User: The target is a fungal phosphoglycerate mutase family protein.

Target sequence: MGWFDDSSDQAQAYEEVTQRPHEAKWSHELIGGAAAYEAAKAYEDHVAQNGHPDEHAQAKEILAGAIGFFVDREVETKGLDFIDREKAKRHAQQQAEEQLNNQYGDRW

Starting nanobody, numbered sequentially: QVQLVESGGGLVQAGGSLRLSCAASGFTLSIIEMHWYRQAPGKEREWVAAIYVSSGSTHYADSVKGRFTISRDNAKNTVYLQMNSLKPEDTAVYYCNVDVGRGHIIVDEYWGQGTQVTVSA

Co-folded model of the target and the binder:
Amino acid sequence: MGWFDDSSDQAQAYEEVTQRPHEAKWSHELIGGAAAYEAAKAYEDHVAQNGHPDEHAQAKEILAGAIGFFVDREVETKGLDFIDREKAKRHAQQQAEEQLNNQYGDRW
Amino acid sequence: QVQLVESGGGLVQAGGSLRLSCAASGFTLSIIEMHWYRQAPGKEREWVAAIYVSSGSTHYADSVKGRFTISRDNAKNTVYLQMNSLKPEDTAVYYCNVDVGRGHIIVDEYWGQGTQVTVSA
């Protein structure tokens, strides 16, 4: 699991976004942190099933897909009319890529 | 009345530097996030940089990393974009964008009118 520990801002953001009653206009930083947390799990699930991607760009695309899925789902299911999905996704992608490089940067 | 006023644009030769400012006033809520965008003629507006007030985190588009620095002055509600090593492809109208609210709740978003940056070869 090791990308984000239980006390990290991302783990706390994930808990707040997914498990608590929701207000309509959460900040892009909060949504993005939660998405990065989920993307880390999705990446490790992909690796368990398929092995590591051959190219760094493929790894980034896996993260982007997981982030997009999480953000779009939370916006659509929770009625977040004013959330800028691109700002949230951008924040998440940069956090997730930093951790991807920390975990696996020497593979590419 | 809420206002965002960009300044610092102008004409500069390639390799030069400019510092853009965006002064925010008239807000009763806190600024939560601040962004710079740019739009070159005939192109869609693109994101350039962001600063998140609570964490202090900064992020940059790949095309400007290492050359541009976003910062803010807490006391003045002003965000800056220091642009170094400017290239002709940086020519655009630069827009300030702020999200305001309380804590992790965004209430409103505002755009400035833009400031022109022109980089000659």
């Amino acid at each position: 699991m090791g990308w984000f520990d239980d006390s990290s801002d991302q783990a706390q953001a994930y808990e707040e976004v997914t498990q608590r009653p929701h207000e309509a206009k959460w900040s892009h930083e909060l949504i993005g942190g939660a998405a990065a947390y989920e993307a880390a799990k999705a990446y490790e699930d992909h690796v368990a099933q398929n092995g590591h991607p051959d190219e760094h760009a493929q790894a980034k695309e896996i993260l982007a897909g997981a982030i997009g899925f999480f953000v779009d789902r939370e916006v659509e299911t929770k009625g977040l009319d004013f959330i800028d999905r691109e700002k949230a996704k951008r924040h998440a992608q940069q956090q997730a890529e930093e951790q991807l490089n920390n975990q696996y940067g020497d593979r590419w | 009345q809420v206002q965002l006023v960009e300044s610092g644009g102008g004409l500069v030769q390639a390799g030069g530097s400019l510092r853009l400012s965006c002064a925010a006033s008239g807000f009763t809520l806190s600024i939560i996030e601040m962004h710079w965008y740019r739009q070159a003629p005939g192109k869609e507006r693109e994101w350039v940089a962001a600063i998140y007030v609570s964490s202090g985190s900064t992020h940059y588009a790949d095309s400007v990393k290492g050359r541009f620095t976003i910062s803010r002055d807490n006391a003045k509600n002003t965000v800056y974009l220091q642009m170094n090593s400017l290239k002709p492809e940086d020519t655009a109208v630069y827009y300030c964008n702020v999200d305001v609210g309380r804590g992790h709740i965004i209430v409103d978003e505002y755009w400035g009118q833009g400031t022109q940056v022109t980089v000659s070869a």

Model: All structures and binding changes here are computed predictions, not measurements.

User: Is the Asp99Pro variant a stronger binder than the starting nanobody?

Model: No, it is predicted to be weaker, so the start remains our reference. Asp99, in the binder's CDR3, forms a salt bridge with target Lys87. Proline removes the charge and constrains the backbone, either of which may explain why no reliable pose emerges.

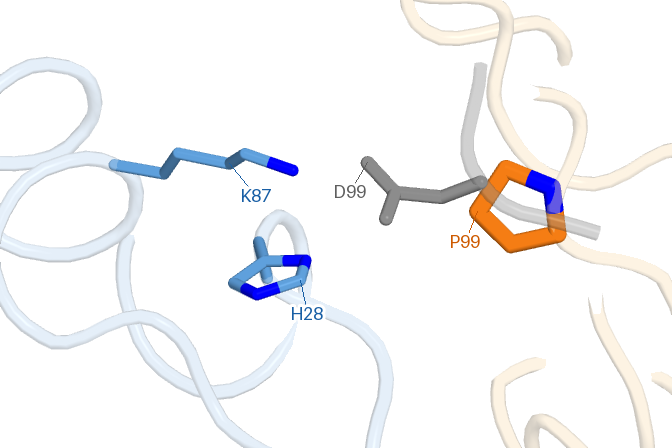
Asp99Pro is shown with the old side chain gray, the new one orange, and target His28 and Lys87 blue. Here and below, any dashes link polar atoms that lie close in one sampled model; the text counts only contacts that most of the models share.

User: Is His35Tyr better, worse or the same?

Model: Better in the prediction, and it becomes the reference. Either ring at this CDR1 position rests against target Lys87, while binder Glu33 gains contact with target Ser27. The larger tyrosine may fill the space more snugly.

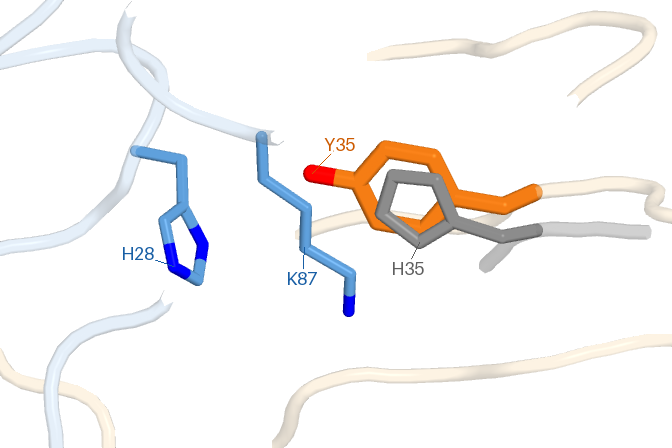
His35Tyr appears beside target His28 and Lys87.

User: How would binding shift with Tyr35Lys?

Model: It would likely weaken sharply. The ring against target Lys87 gives way to a positive charge that may repel it, and the model cannot place the binder confidently.

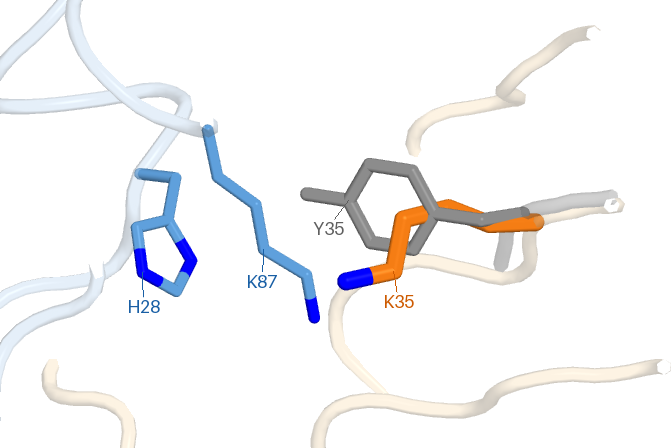
Tyr35Lys is laid onto the earlier pose near target His28 and Lys87.

User: Does Asp99Gln bind more strongly than the reference?

Model: No, weaker binding is expected. In the reference, Asp99 hydrogen-bonds to target His28 and pairs with target Lys87. Neutral glutamine yields no dependable pose, suggesting that polarity alone is insufficient.

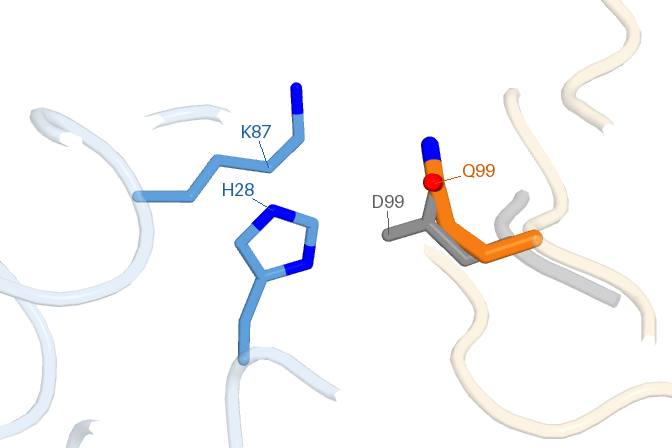
Asp99Gln appears with target His28 and Lys87.

User: How does His104Gly compare with the reference?

Model: It is predicted to be far better and is carried forward. In CDR3, histidine hydrogen-bonds to target Ser27 and leans on Leu30, whereas glycine only grazes target residues 25 to 27. Binder Ile106 switches its backbone hydrogen bond from target Lys25 to Trp26, and binder Ile105 moves from target Glu23 to Lys25. Losing the side chain may let CDR3 settle better along this target loop.

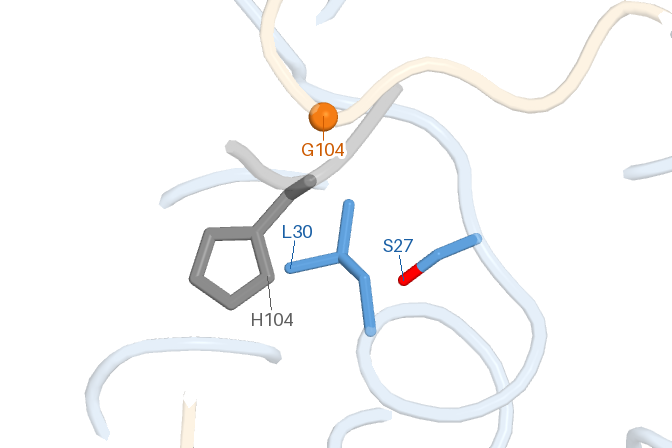
His104Gly is shown with target Ser27 and Leu30.

User: What would Tyr35His and Ile106Leu do together?

Model: Binding would likely weaken greatly. His35 still meets target Lys87. In CDR3, Leu106 returns the backbone bond from target Trp26 to Lys25 and trades contact with target Ser27 for Phe82. Binder Asp99 also loses its hydrogen bond to target His28. This step cannot separate the substitutions' effects.

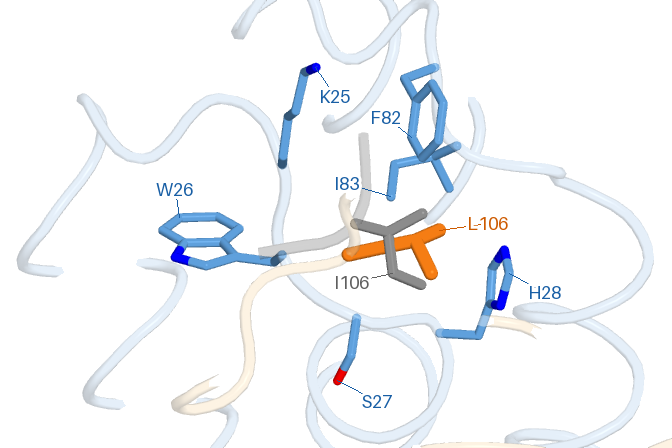
Ile106Leu appears among target Lys25, Trp26, Ser27, His28 and Phe82.

User: Is Ile106Phe a stronger binder than the reference?

Model: No, it is modelled as much weaker. Isoleucine lies against target Ser27 and His28, with its backbone bonded to Trp26. Phenylalanine leaves the pose uncertain, perhaps because its rigid ring fits poorly there.

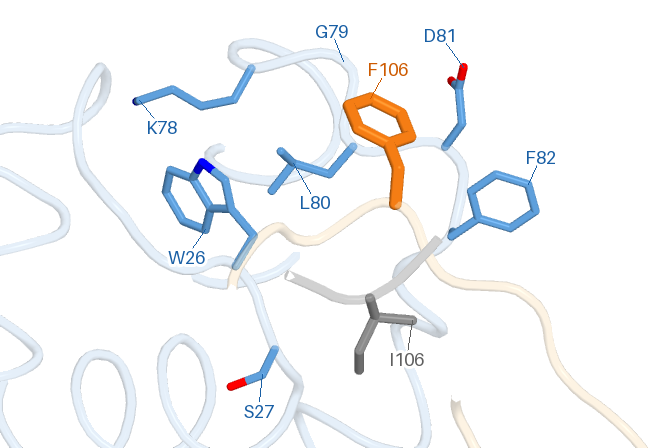
Ile106Phe is laid onto the earlier pose near target Trp26, Ser27 and Phe82.

User: Is Gly104Tyr better, worse or the same?

Model: Far worse, by the prediction. Tyrosine restores histidine's backbone bond to target Ser27 and contact with Leu30, and binder Ile106 bonds to target Lys25 again instead of Trp26. Bulk here seems to bring back the less favorable loop arrangement.

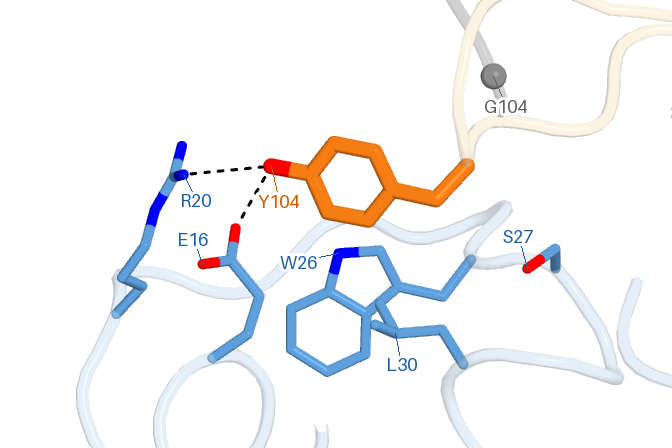
Gly104Tyr appears with target Glu16, Arg20, Trp26, Ser27 and Leu30.

User: How would binding shift with Asp99Gly?

Model: It would probably fall steeply. The links to target His28 and Lys87 vanish, and glycine makes no lasting contact in their place. Binder Ile106 also loses touch with target His28, so aspartate may help organize its surroundings.

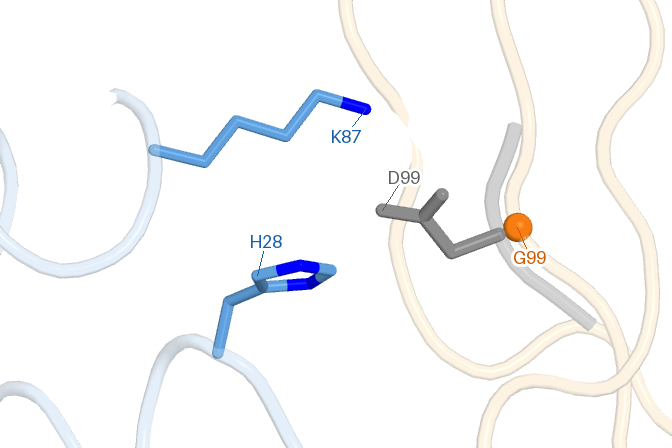
Asp99Gly is shown beside target His28 and Lys87.

User: Does Gly103Asp make a stronger binder?

Model: No, the prediction is weaker. This CDR3 glycine only brushes target Lys25, and aspartate finds no consistent partner. The contacts do not explain the loss, though the loop may need glycine's flexibility.

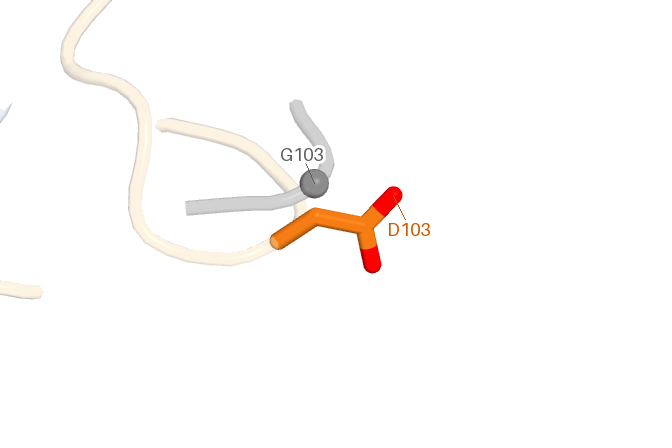
Gly103Asp is shown with no target residue close enough to draw.

User: Is Gly104Lys better or worse than the reference, or the same?

Model: It is computed to be far worse. Where glycine hardly meets the target, lysine forms a salt bridge with target Glu16, a backbone bond with Ser27 and contact with Leu30. This resembles histidine and tyrosine, and the added charge pair apparently cannot compensate for that arrangement.

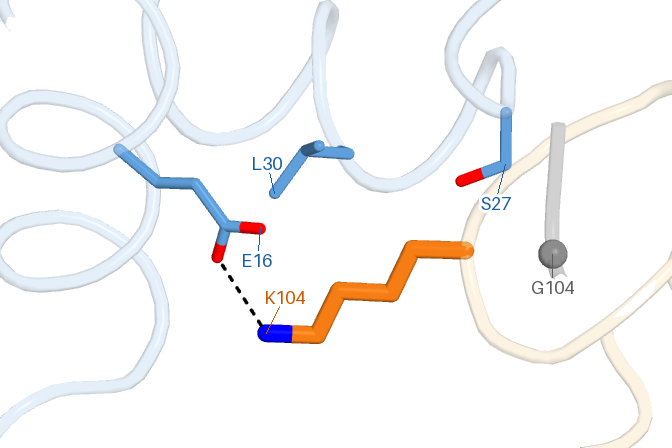
Gly104Lys appears with target Glu16, Ser27 and Leu30.

User: What would happen with His59Ala plus Asp99Glu?

Model: Binding would likely weaken considerably. In CDR2, His59 rests on target His91 and hydrogen-bonds to Gln94, while alanine scarcely reaches Gln94. Glu99 keeps the salt bridge to target Lys87 but touches His28 without a hydrogen bond. Either substitution, or both, could be responsible.

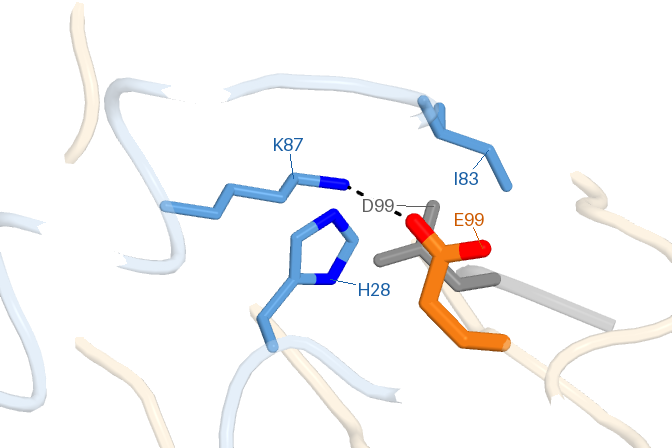
Asp99Glu is shown with target His28, Ile83 and Lys87.

User: Is Gly104Ala with Ile106Arg stronger than the reference?

Model: Yes, it is predicted to be stronger and becomes the new reference. Ala104 replaces glycine's glancing contacts with packing against target Glu23 and a backbone bond to Ala24. Arg106 lies against target Phe82, giving up isoleucine's contacts. The backbone bond to target Trp26 passes to binder Gly103, and binder Ile32 and Glu33 now meet target Ser27. CDR3 seems to reseat itself, but neither substitution can take sole credit.

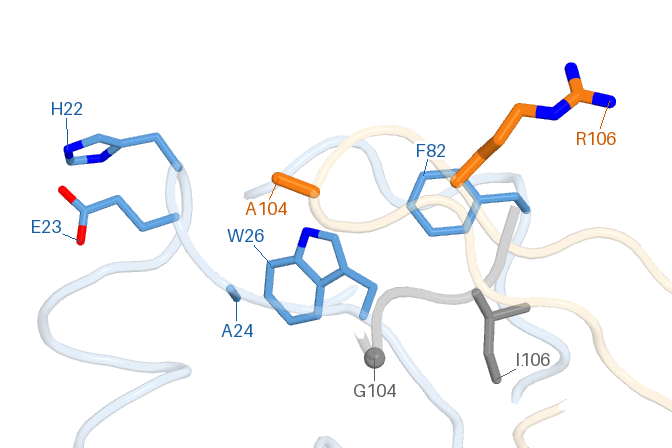
Gly104Ala and Ile106Arg appear near target Glu23, Ala24, Trp26 and Phe82, with the old binder laid onto the new pose.

User: How does Tyr35Ala compare with this reference?

Model: Far worse in the model, with no trustworthy pose. Alanine is probably too short to replace the ring against target Lys87.

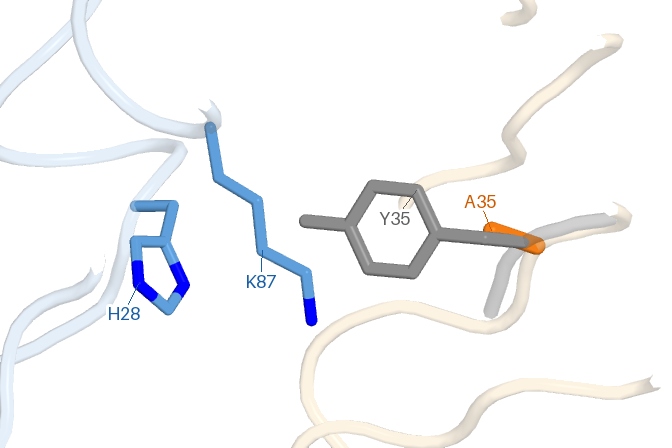
Tyr35Ala is laid onto the earlier pose beside target His28 and Lys87.

User: How would binding shift with Tyr35Phe?

Model: It would likely weaken sharply. Phenylalanine keeps the ring that meets target Lys87, yet no convincing pose results. That points to tyrosine's hydroxyl, although the contacts show no hydrogen bond from it to the target and leave its role unexplained.

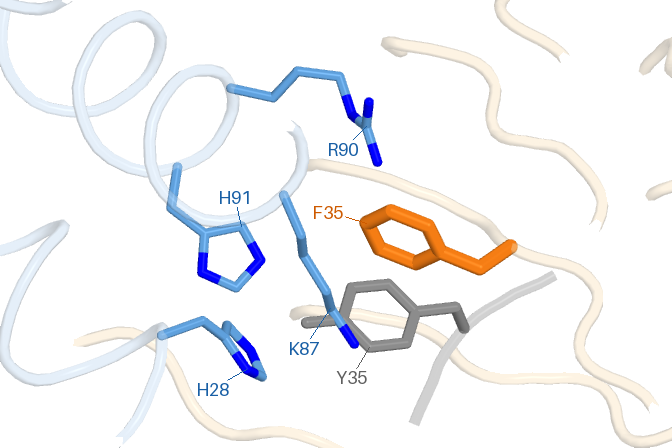
Tyr35Phe appears with target His28, Lys87, Arg90 and His91.

User: Does Tyr35His with Tyr52Arg bind more strongly?

Model: No, much weaker binding is expected. Tyr35 normally meets target Lys87, while Tyr52, in CDR2, lies against target Glu29 and His91 and hydrogen-bonds to the latter. Replacing both leaves the placement unresolved, and arginine's own effect is unknown.

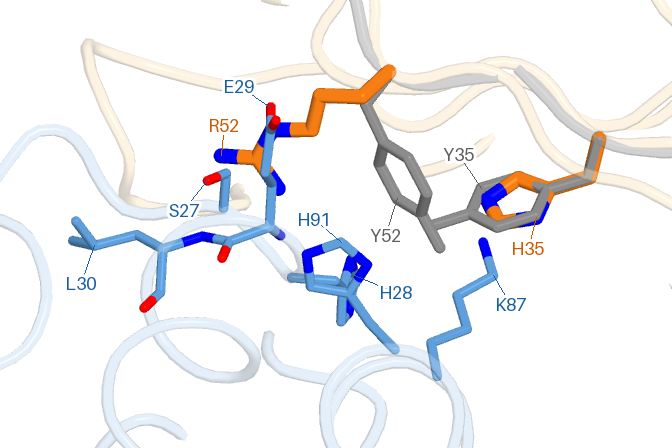
Tyr35His and Tyr52Arg are laid onto the earlier pose near target His28, Glu29, Lys87 and His91.

User: Is Arg106Gly better, worse or the same?

Model: About the same in the prediction, so the reference keeps arginine. Glycine only skims target Trp26 and Phe82, and binder Ala104 loses contact with target Glu23. Arginine's charge and its packing against Phe82 therefore seem dispensable.

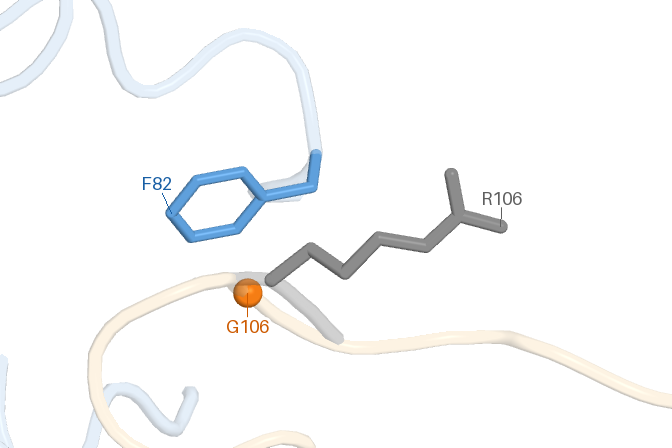
Arg106Gly is shown beside target Phe82.

User: Which design comes out best overall?

Model: The one carrying His35Tyr, His104Ala and Ile106Arg, which has a confidently modelled interface and is predicted to bind far better than the start.

Its sequence is: QVQLVESGGGLVQAGGSLRLSCAASGFTLSIIEMYWYRQAPGKEREWVAAIYVSSGSTHYADSVKGRFTISRDNAKNTVYLQMNSLKPEDTAVYYCNVDVGRGAIRVDEYWGQGTQVTVSA

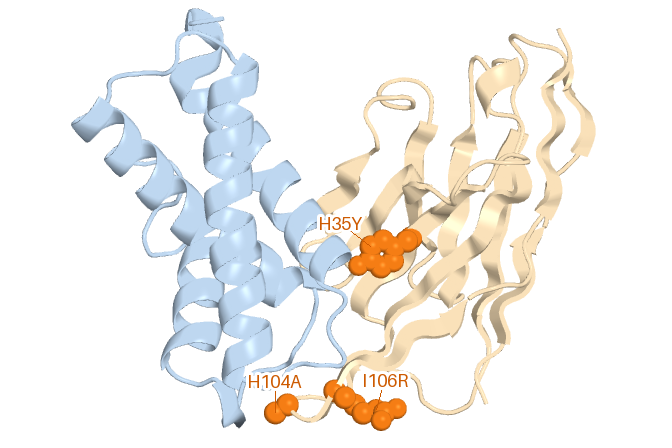
The whole complex shows the target in pale blue and the binder in pale orange, with side chains that differ from the start as orange spheres.

User: What does this target want from a binder?

Model: The predictions favor surrounding target Lys87 with tyrosine at binder position 35 and aspartate at 99, which also bonds to target His28. Binder Asn97 and Glu109 add polar contacts to that lysine.

On the target's helices, binder Glu33 and Ser55 hydrogen-bond around target His28 and Glu29, binder Tyr52 and His59 set rings against target His91, and framework Tyr37 and Trp47 meet target Arg90. No step tests these individually.

Along the target loop around Trp26, the predictions favor backbone pairing by small residues, with glycine at binder position 103 and alanine or glycine at 104. Alongside Ala104, position 106 accepts arginine or glycine.

They argue against replacing Tyr35 or Asp99, even with close relatives, and against aspartate at 103, phenylalanine at 106 alongside Gly104, and large side chains at 104, even ones that add contacts.